# Mutating a nanobody against a bacterial orphan protein

The target, an orphan protein from bacteria: MEMKDICPCVNLDCPNHGKCENCTSRHLNKGSLNYCAFYTVLPQLQEAVNASPESPAARKLAAMIETRLETYDKLMAKHGLTKQGQALLLKKVAGFSDY

The starting nanobody: QVQLQESGGGLVQAGGSLRLSCAASGGKSVIFRMAWFRQAPGKAREFAAGIKLYQDSTDYEDSVKGRFTISRDNAKNTMYLQMNSLKPEDTAVYYCAARRRFTASTGYTAEDFNYWGKGTQVTVSS

Modelled complex:
Amino acid sequence: MEMKDICPCVNLDCPNHGKCENCTSRHLNKGSLNYCAFYTVLPQLQEAVNASPESPAARKLAAMIETRLETYDKLMAKHGLTKQGQALLLKKVAGFSDY
Amino acid sequence: QVQLQESGGGLVQAGGSLRLSCAASGGKSVIFRMAWFRQAPGKAREFAAGIKLYQDSTDYEDSVKGRFTISRDNAKNTMYLQMNSLKPEDTAVYYCAARRRFTASTGYTAEDFNYWGKGTQVTVSS
Repeated sequence: MEMKDICPCVNLDCPNHGKCENCTSRHLNKGSLNYCAFYTVLPQLQEAVNASPESPAARKLAAMIETRLETYDKLMAKHGLTKQGQALLLKKVAGFSDY
Repeated sequence: QVQLQESGGGLVQAGGSLRLSCAASGGKSVIFRMAWFRQAPGKAREFAAGIKLYQDSTDYEDSVKGRFTISRDNAKNTMYLQMNSLKPEDTAVYYCAARRRFTASTGYTAEDFNYWGKGTQVTVSS
């Protein structure tokens, strides 16, 4: 089973789709979270917003989260993907090296 | 505790207008998202219009786009729904809803809203 078969990223047009070393290197260079990393830390990001919801930092973080999710919704629609399908792939990736 | 109170419902002829109000009280808490839902007789409660307070953006169900306008008055802590060009199929109980906890989601699913008003009846006669 290769990573390309279980990659959960909704950007199917990405040349690095399923190529985790390239995907990771690109996002480190950009200073951004890839799809897997975003969903890995999303519960903690949500809790951070809710810990100080009136703060300017929480407002910016909440807006970033919502904007990113809207982008993912558009990509899922473009490629005929479903939230349920991508959630299953995320679980497979998380269990791939089951440490 | 947030309490929501709707007002402005009533009976109106087709083609008419109504303005619903939803006054929020009971705290200083941040509200991330507010919405109007409606429930026609014998049907499930459905999303009609919503506002994302941090993005300062509005969303509408397709059948009300161009006719309904959601807005907010921050000073009065009140959300409004201006309903124009009303049709008999707009007849429903209209509910105000609010979400105080941030949940990482993009939609307006009723089960994600923590606070609900008691509803106000809108009846559009033909």

The site was a mostly helical surface on the target, with hydrophobic residues such as Val49, Ala62 and Ile65 near the acidic Glu66, Glu70 and Asp73, and a loop carrying Pro53 and Glu54. All three of the binder's CDR loops reached it. Residues are numbered sequentially along each chain, without an antibody numbering scheme. Every structure and binding effect here was predicted by computer, not measured.

## Round 1: V30P and T103I

The predicted consequence of V30P and T103I for complex formation was a gain, and this became the working design. In CDR1, Pro30 kept the valine's packing against target Pro53 and Glu54 and also reached Arg59. CDR3 position 103 only grazed target Gln46, before and after. Proline may have steadied the loop, though neither mutation was tested alone.

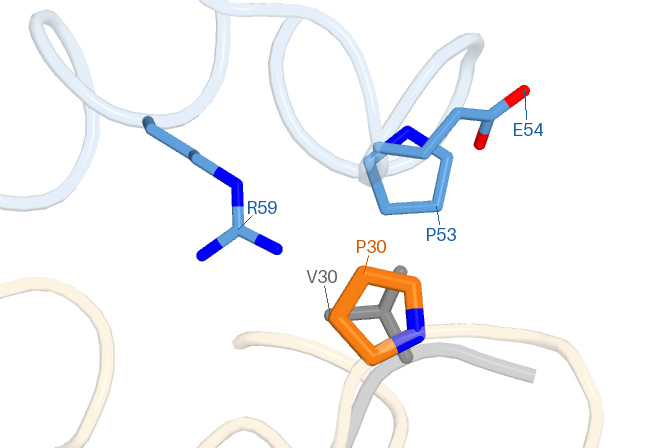
V30P beside target Pro53, Glu54 and Arg59, with the old side chain gray, the new one orange and target residues blue. Only one of the repeated predictions is pictured each time, with dashes for its possible hydrogen bonds; the discussion ignores those that don't recur across predictions.

## Round 2: R33L and Y54F

With R33L and Y54F applied, predicted binding was greatly reduced, and both were dropped. Leucine could not replace the salt bridge from CDR1 Arg33 to target Glu66. CDR2 Tyr54, which had lain against target Arg59 and Ala62 and hydrogen-bonded to the Pro53 backbone, lost its hydroxyl. Either change might have mattered, but no reliable pose emerged.

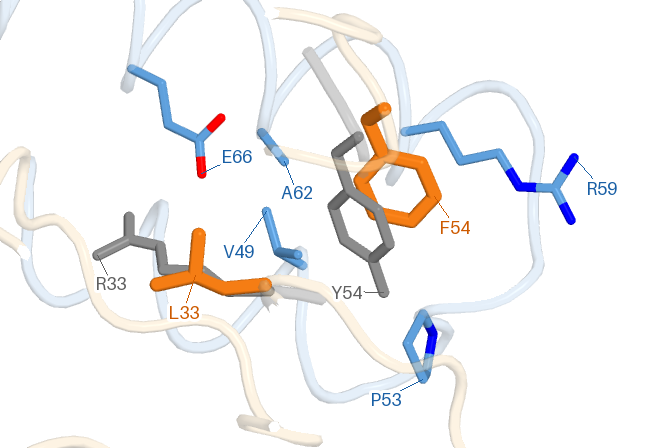
Y54F and R33L with target Val49, Pro53, Arg59, Ala62 and Glu66.

## Round 3: Q55I and R101Y

Q55I with R101Y was computed to be favorable, and both joined the working design. CDR2 Gln55 had hydrogen-bonded to target Thr67 and Glu70; isoleucine instead packed against Ala63, Glu66 and Glu70. CDR3 Tyr101 only brushed target Asn50, where arginine had packed. Binder Phe32 also shifted from target Glu66 to Val49 and Pro53, and binder Lys52 gained packing against Glu70. Better nonpolar contact may have outweighed the lost hydrogen bonds.

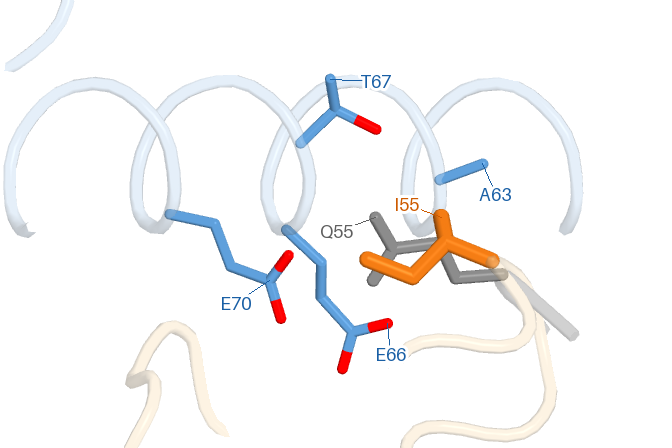
Q55I among target Ala63, Glu66, Thr67 and Glu70.

## Round 4: R33S and F102G

Carrying R33S and F102G, the binder was predicted to bind far less readily, so neither was kept. CDR3 Phe102 had nestled among target Gln46, Val49, Ala62, Ile65 and Glu66, its backbone hydrogen-bonded to Asn50. Glycine presumably left that largely hydrophobic patch uncovered, while serine removed the charge facing target Glu66. The complex could not be modelled with confidence.

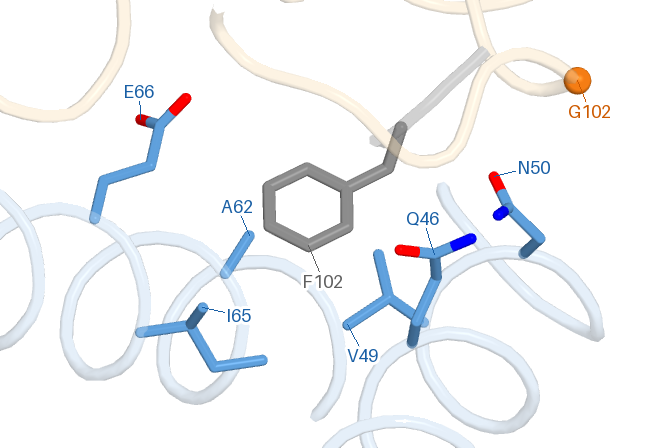
F102G, laid onto the earlier design's pose, with target Gln46, Val49, Asn50, Ala62, Ile65 and Glu66.

## Round 5: R33Y and Y101F

R33Y and Y101F sharply loosened the binder's modelled grip and were discarded. Tyrosine at 33 offered bulk but no charge to target Glu66, and position 101 lost a hydroxyl from a side chain that had scarcely met target Asn50. Without a trustworthy pose, the cause remained open.

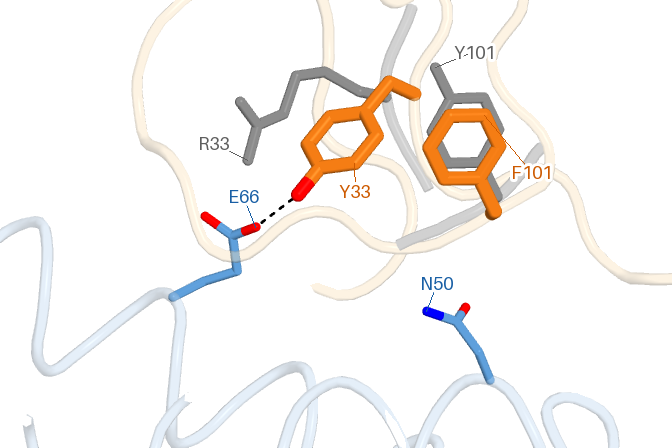
R33Y and Y101F near target Asn50 and Glu66.

## Round 6: D59G and T106L

D59G and T106L made essentially no difference to predicted complex formation, and the working design stood. Glycine removed a CDR2 negative charge close to target Glu70. In CDR3, Leu106 kept the threonine's packing against target Leu69, Glu70 and Asp73 but lost its hydrogen bond to Asp73. Binder Lys52 and Ala104 also lost some packing. Relief of repulsion may have offset these losses, or none mattered much.

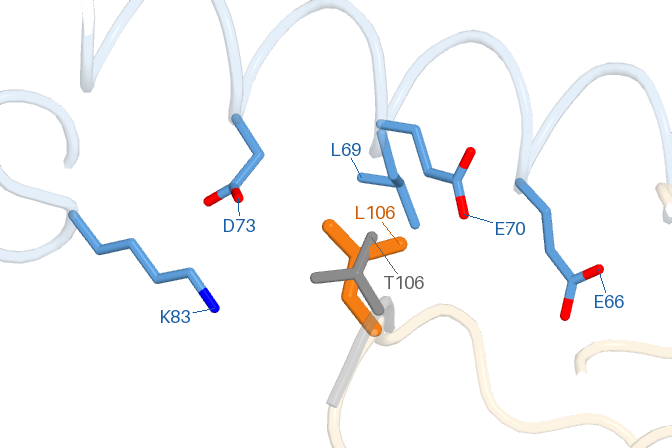
T106L with target Glu66, Leu69, Glu70, Asp73 and Lys83.

## Round 7: S57M and F102L

With S57M and F102L, predicted binding was roughly maintained, and neither was adopted. CDR2 Met57 traded the serine's hydrogen bond to target Glu70 for packing. Leu102 no longer reached target Glu66 but retained Gln46, Val49, Ala62, Ile65 and the backbone bond to Asn50, while binder Phe32 and Tyr101 rearranged their contacts. This patch apparently did not require an aromatic ring.

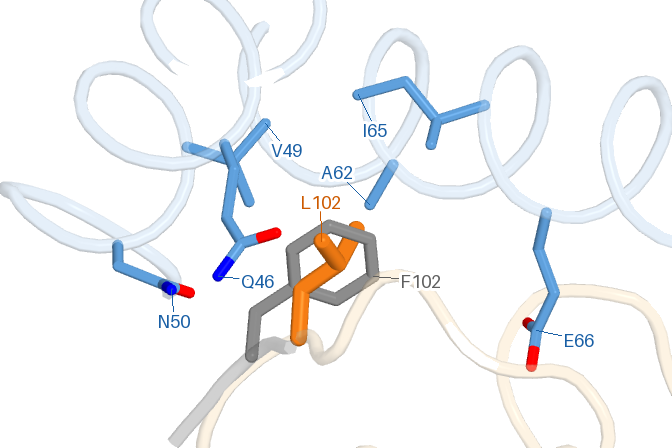
F102L among target Gln46, Val49, Asn50, Ala62, Ile65 and Glu66.

## Round 8: P30R and R33S

P30R with R33S was strongly unfavorable in the prediction and was set aside. Arg30 packed against target Glu54 and made a backbone hydrogen bond to it, but gave up the proline's contact with Pro53. Ser33 made no lasting contact in place of the Glu66 salt bridge. The new arginine formed no salt bridge of its own, and losing proline may also have loosened CDR1.

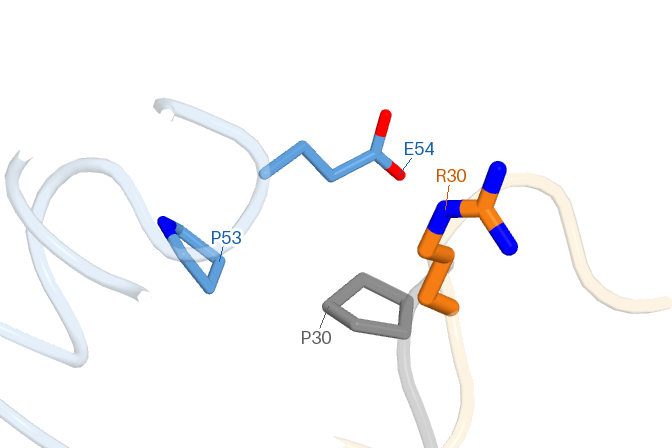
P30R beside target Pro53 and Glu54.

## Round 9: S29L

With S29L alone, the binder was expected to bind less readily, so serine stayed. Both side chains at this CDR1 position merely skimmed target Glu54, and binder Tyr54 lost its packing against target Ala62. A hydrophobic group probably had little to gain at this acidic edge, though the contacts did not fully explain the loss.

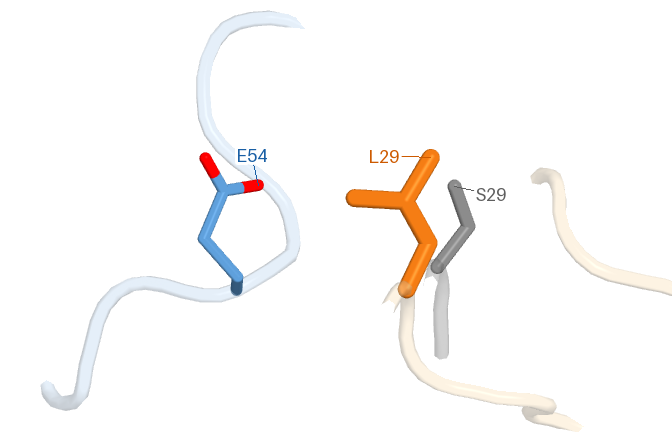
S29L near target Glu54.

## Round 10: A104R

A104R markedly weakened the predicted grip and was not retained. In CDR3, arginine kept the alanine's contact with target Leu42 and backbone hydrogen bond to Gln46, but lost the packing against Gln46. Binder Phe32 left target Val49 and Pro53 for Glu66, which binder Phe102 no longer touched. This single mutation suggested that a long, charged side chain fitted poorly beside the target's leucine and disturbed the wider interface.

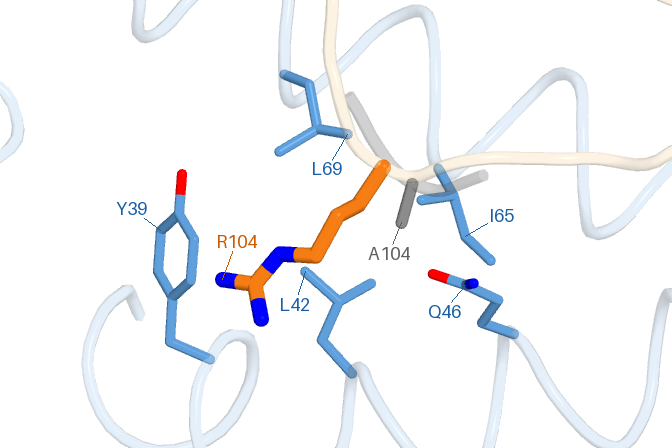
A104R with target Tyr39, Leu42, Gln46, Ile65 and Leu69.

## Round 11: I55F and Y101F

For I55F and Y101F, the computed result was a large loss, and the working design was unchanged. Phe55 packed against target Ala62, Ala63 and Glu66, giving up Glu70, while Phe101 settled against Asn50. Binder Phe32 lost target Val49 and Pro53, and binder Lys52 lost its packing against Glu70. The ring at 55 may have been too bulky, but Y101F had also featured in the decline of round 5.

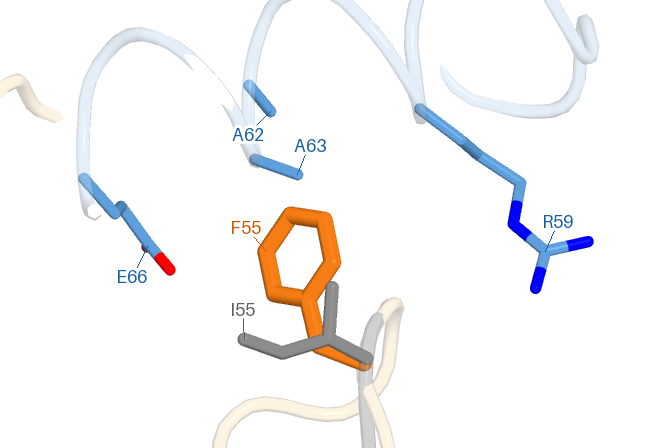
I55F with target Arg59, Ala62, Ala63 and Glu66, the old binder laid onto the new pose.

## Round 12: I55L and Y101L

Once I55L and Y101L were applied, predicted binding fell steeply, no dependable pose was found, and both were dropped. Leucine is as hydrophobic as isoleucine but branches farther from the backbone, so it may have fitted less well against target Ala63, Glu66 and Glu70. Alternatively, binder Tyr101 mattered more than its faint contact with target Asn50 implied.

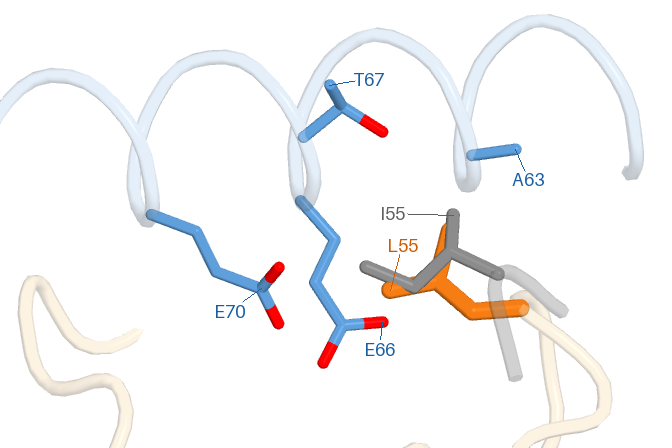
I55L among target Ala63, Glu66, Thr67 and Glu70.

## Round 13: K52N and I55R

K52N with I55R was modelled as highly unfavorable and went no further. CDR2 Lys52 had packed against target Glu66 and Glu70 and formed a salt bridge with Glu70; asparagine only hydrogen-bonded to Glu66. Arg55 took over the bridge to Glu70 but lost target Ala63, and binder Ser57 lost its hydrogen bond to Glu70. Relocating the positive charge apparently could not replace the original arrangement.

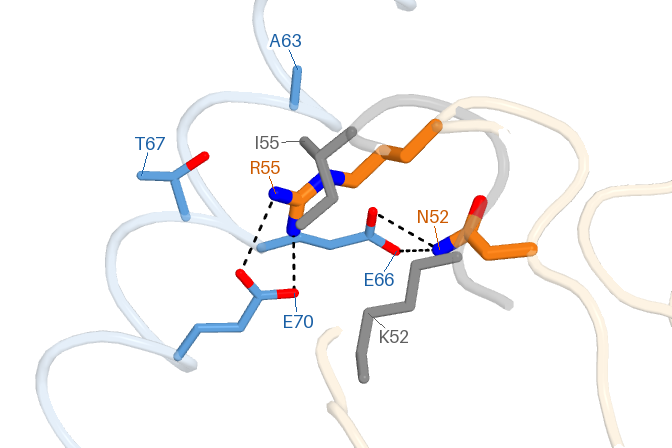
I55R and K52N facing target Ala63, Glu66, Thr67 and Glu70.

## Round 14: R33S and A110P

Bearing R33S and A110P, the binder was predicted to bind about as before, and the pair was not carried forward. The salt bridge to target Glu66 disappeared, as did binder Ala104's packing against Gln46. CDR3 position 110 had no stable target contact as either residue. Unless proline compensated indirectly, Arg33 was dispensable, which shifted suspicion toward its partner mutations in rounds 2, 4, 5 and 8.

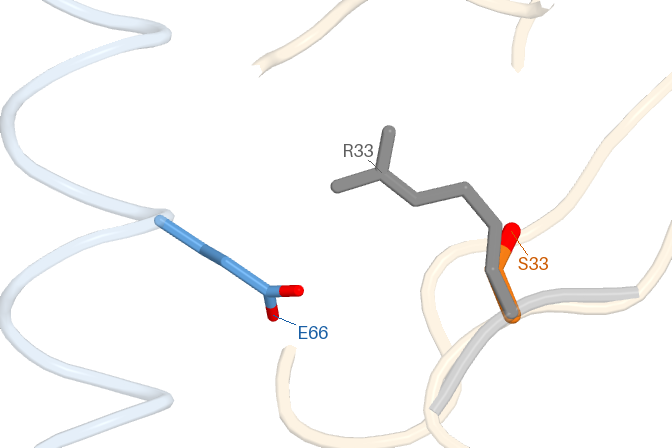
R33S opposite target Glu66.

## Round 15: R100V

R100V tightened the predicted grip and entered the working design. Neither arginine nor valine at this CDR3 position made persistent contact with the target, so the contacts offered no explanation. The smaller, branched residue might have helped the loop hold its binding conformation.

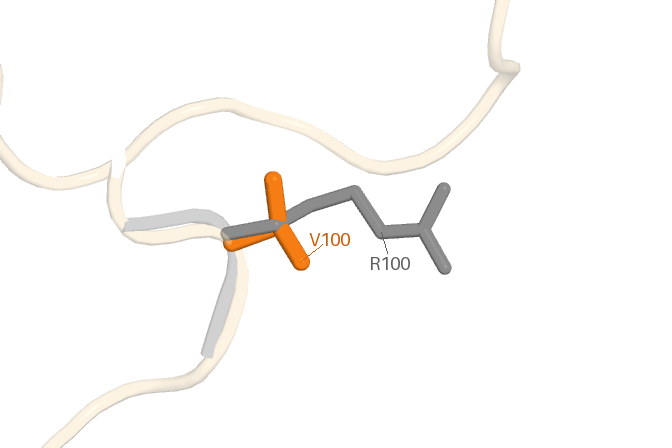
R100V, with no target residue close enough to be drawn.

## Round 16: P30V and F102I

P30V and F102I brought a large predicted loss in complex formation and were rejected. Val30 still packed against target Pro53 and Glu54. Ile102 lost target Gln46 but kept the phenylalanine's other contacts. Farther away, binder Lys52 and Thr106 both lost their hold on target Glu70, including the lysine's salt bridge. Isoleucine's branching may have shifted the binder, though removing the proline could also have been responsible.

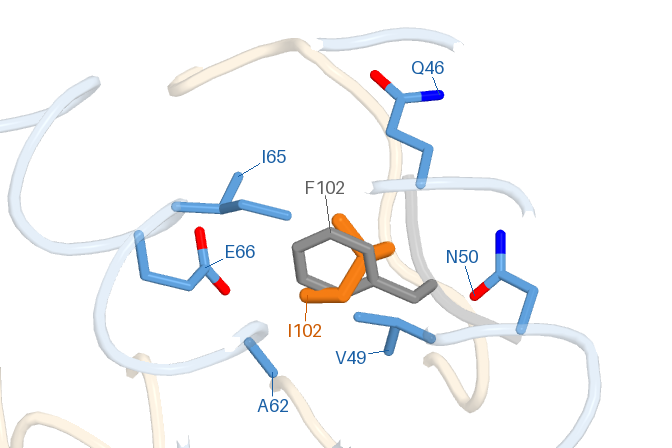
F102I among target Gln46, Val49, Asn50, Ala62, Ile65 and Glu66.

## Round 17: K52R and S57T

With K52R and S57T, computed binding was much reduced, and neither was kept. Arg52 preserved the salt bridge to target Glu70 but no longer packed against it. Thr57 made only glancing contact where serine had hydrogen-bonded to Glu70, and binder Thr106 also lost its packing there. Both mutations were conservative, which suggested that fit around this glutamate mattered as well as charge.

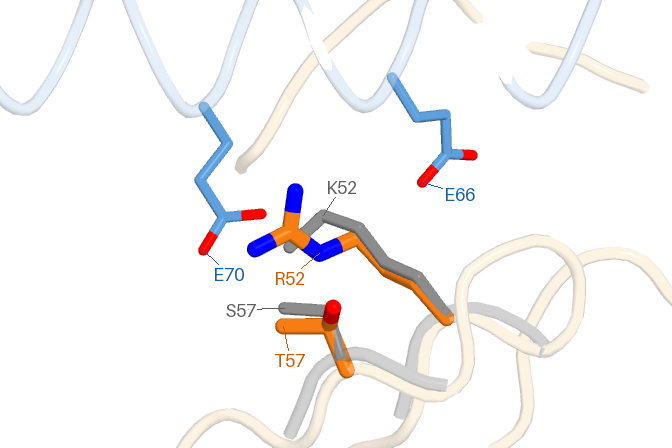
K52R and S57T facing target Glu66 and Glu70.

## What this target wants from a binder

The best design came from round 15 and carried V30P, Q55I, R100V, R101Y and T103I. Its interface was modelled with confidence, and its predicted binding was far better than the starting nanobody's.

Its sequence: QVQLQESGGGLVQAGGSLRLSCAASGGKSPIFRMAWFRQAPGKAREFAAGIKLYIDSTDYEDSVKGRFTISRDNAKNTMYLQMNSLKPEDTAVYYCAARVYFIASTGYTAEDFNYWGKGTQVTVSS

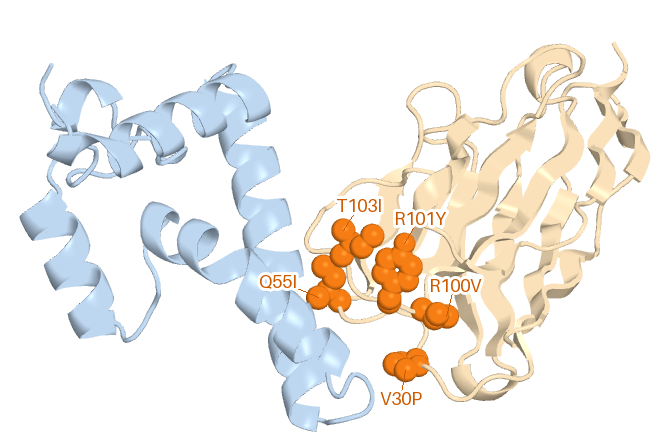
The whole final complex, with the target pale blue, the binder pale orange and side chains that differ from the start as orange spheres.

The predictions favored a substantial hydrophobic side chain at binder position 102, phenylalanine or possibly leucine, against target Val49, Ala62 and Ile65. Around it, they favored binder Pro30 and Phe32 by target Pro53, Tyr54 against target Arg59 and Ala62, Ile55 against target Ala63, and a small Ala104 beside target Leu42. Binder Val100 helped without direct contact, and every variant that replaced Tyr101 fared much worse, though always alongside another mutation.

On the target's acidic side, the predictions favored binder Lys52 closely fitted to Glu70. The Arg33 salt bridge and the hydrogen bonds from binder Ser57 and Thr106 appeared more negotiable, since each was lost in a variant that held level.

The clearest things to avoid were arginine at binder position 104 and leucine at 29, each computed to be harmful alone. Paired mutations also cautioned against glycine or isoleucine at 102 and against replacing Pro30, Lys52, Tyr54 or Ile55, even with similar residues.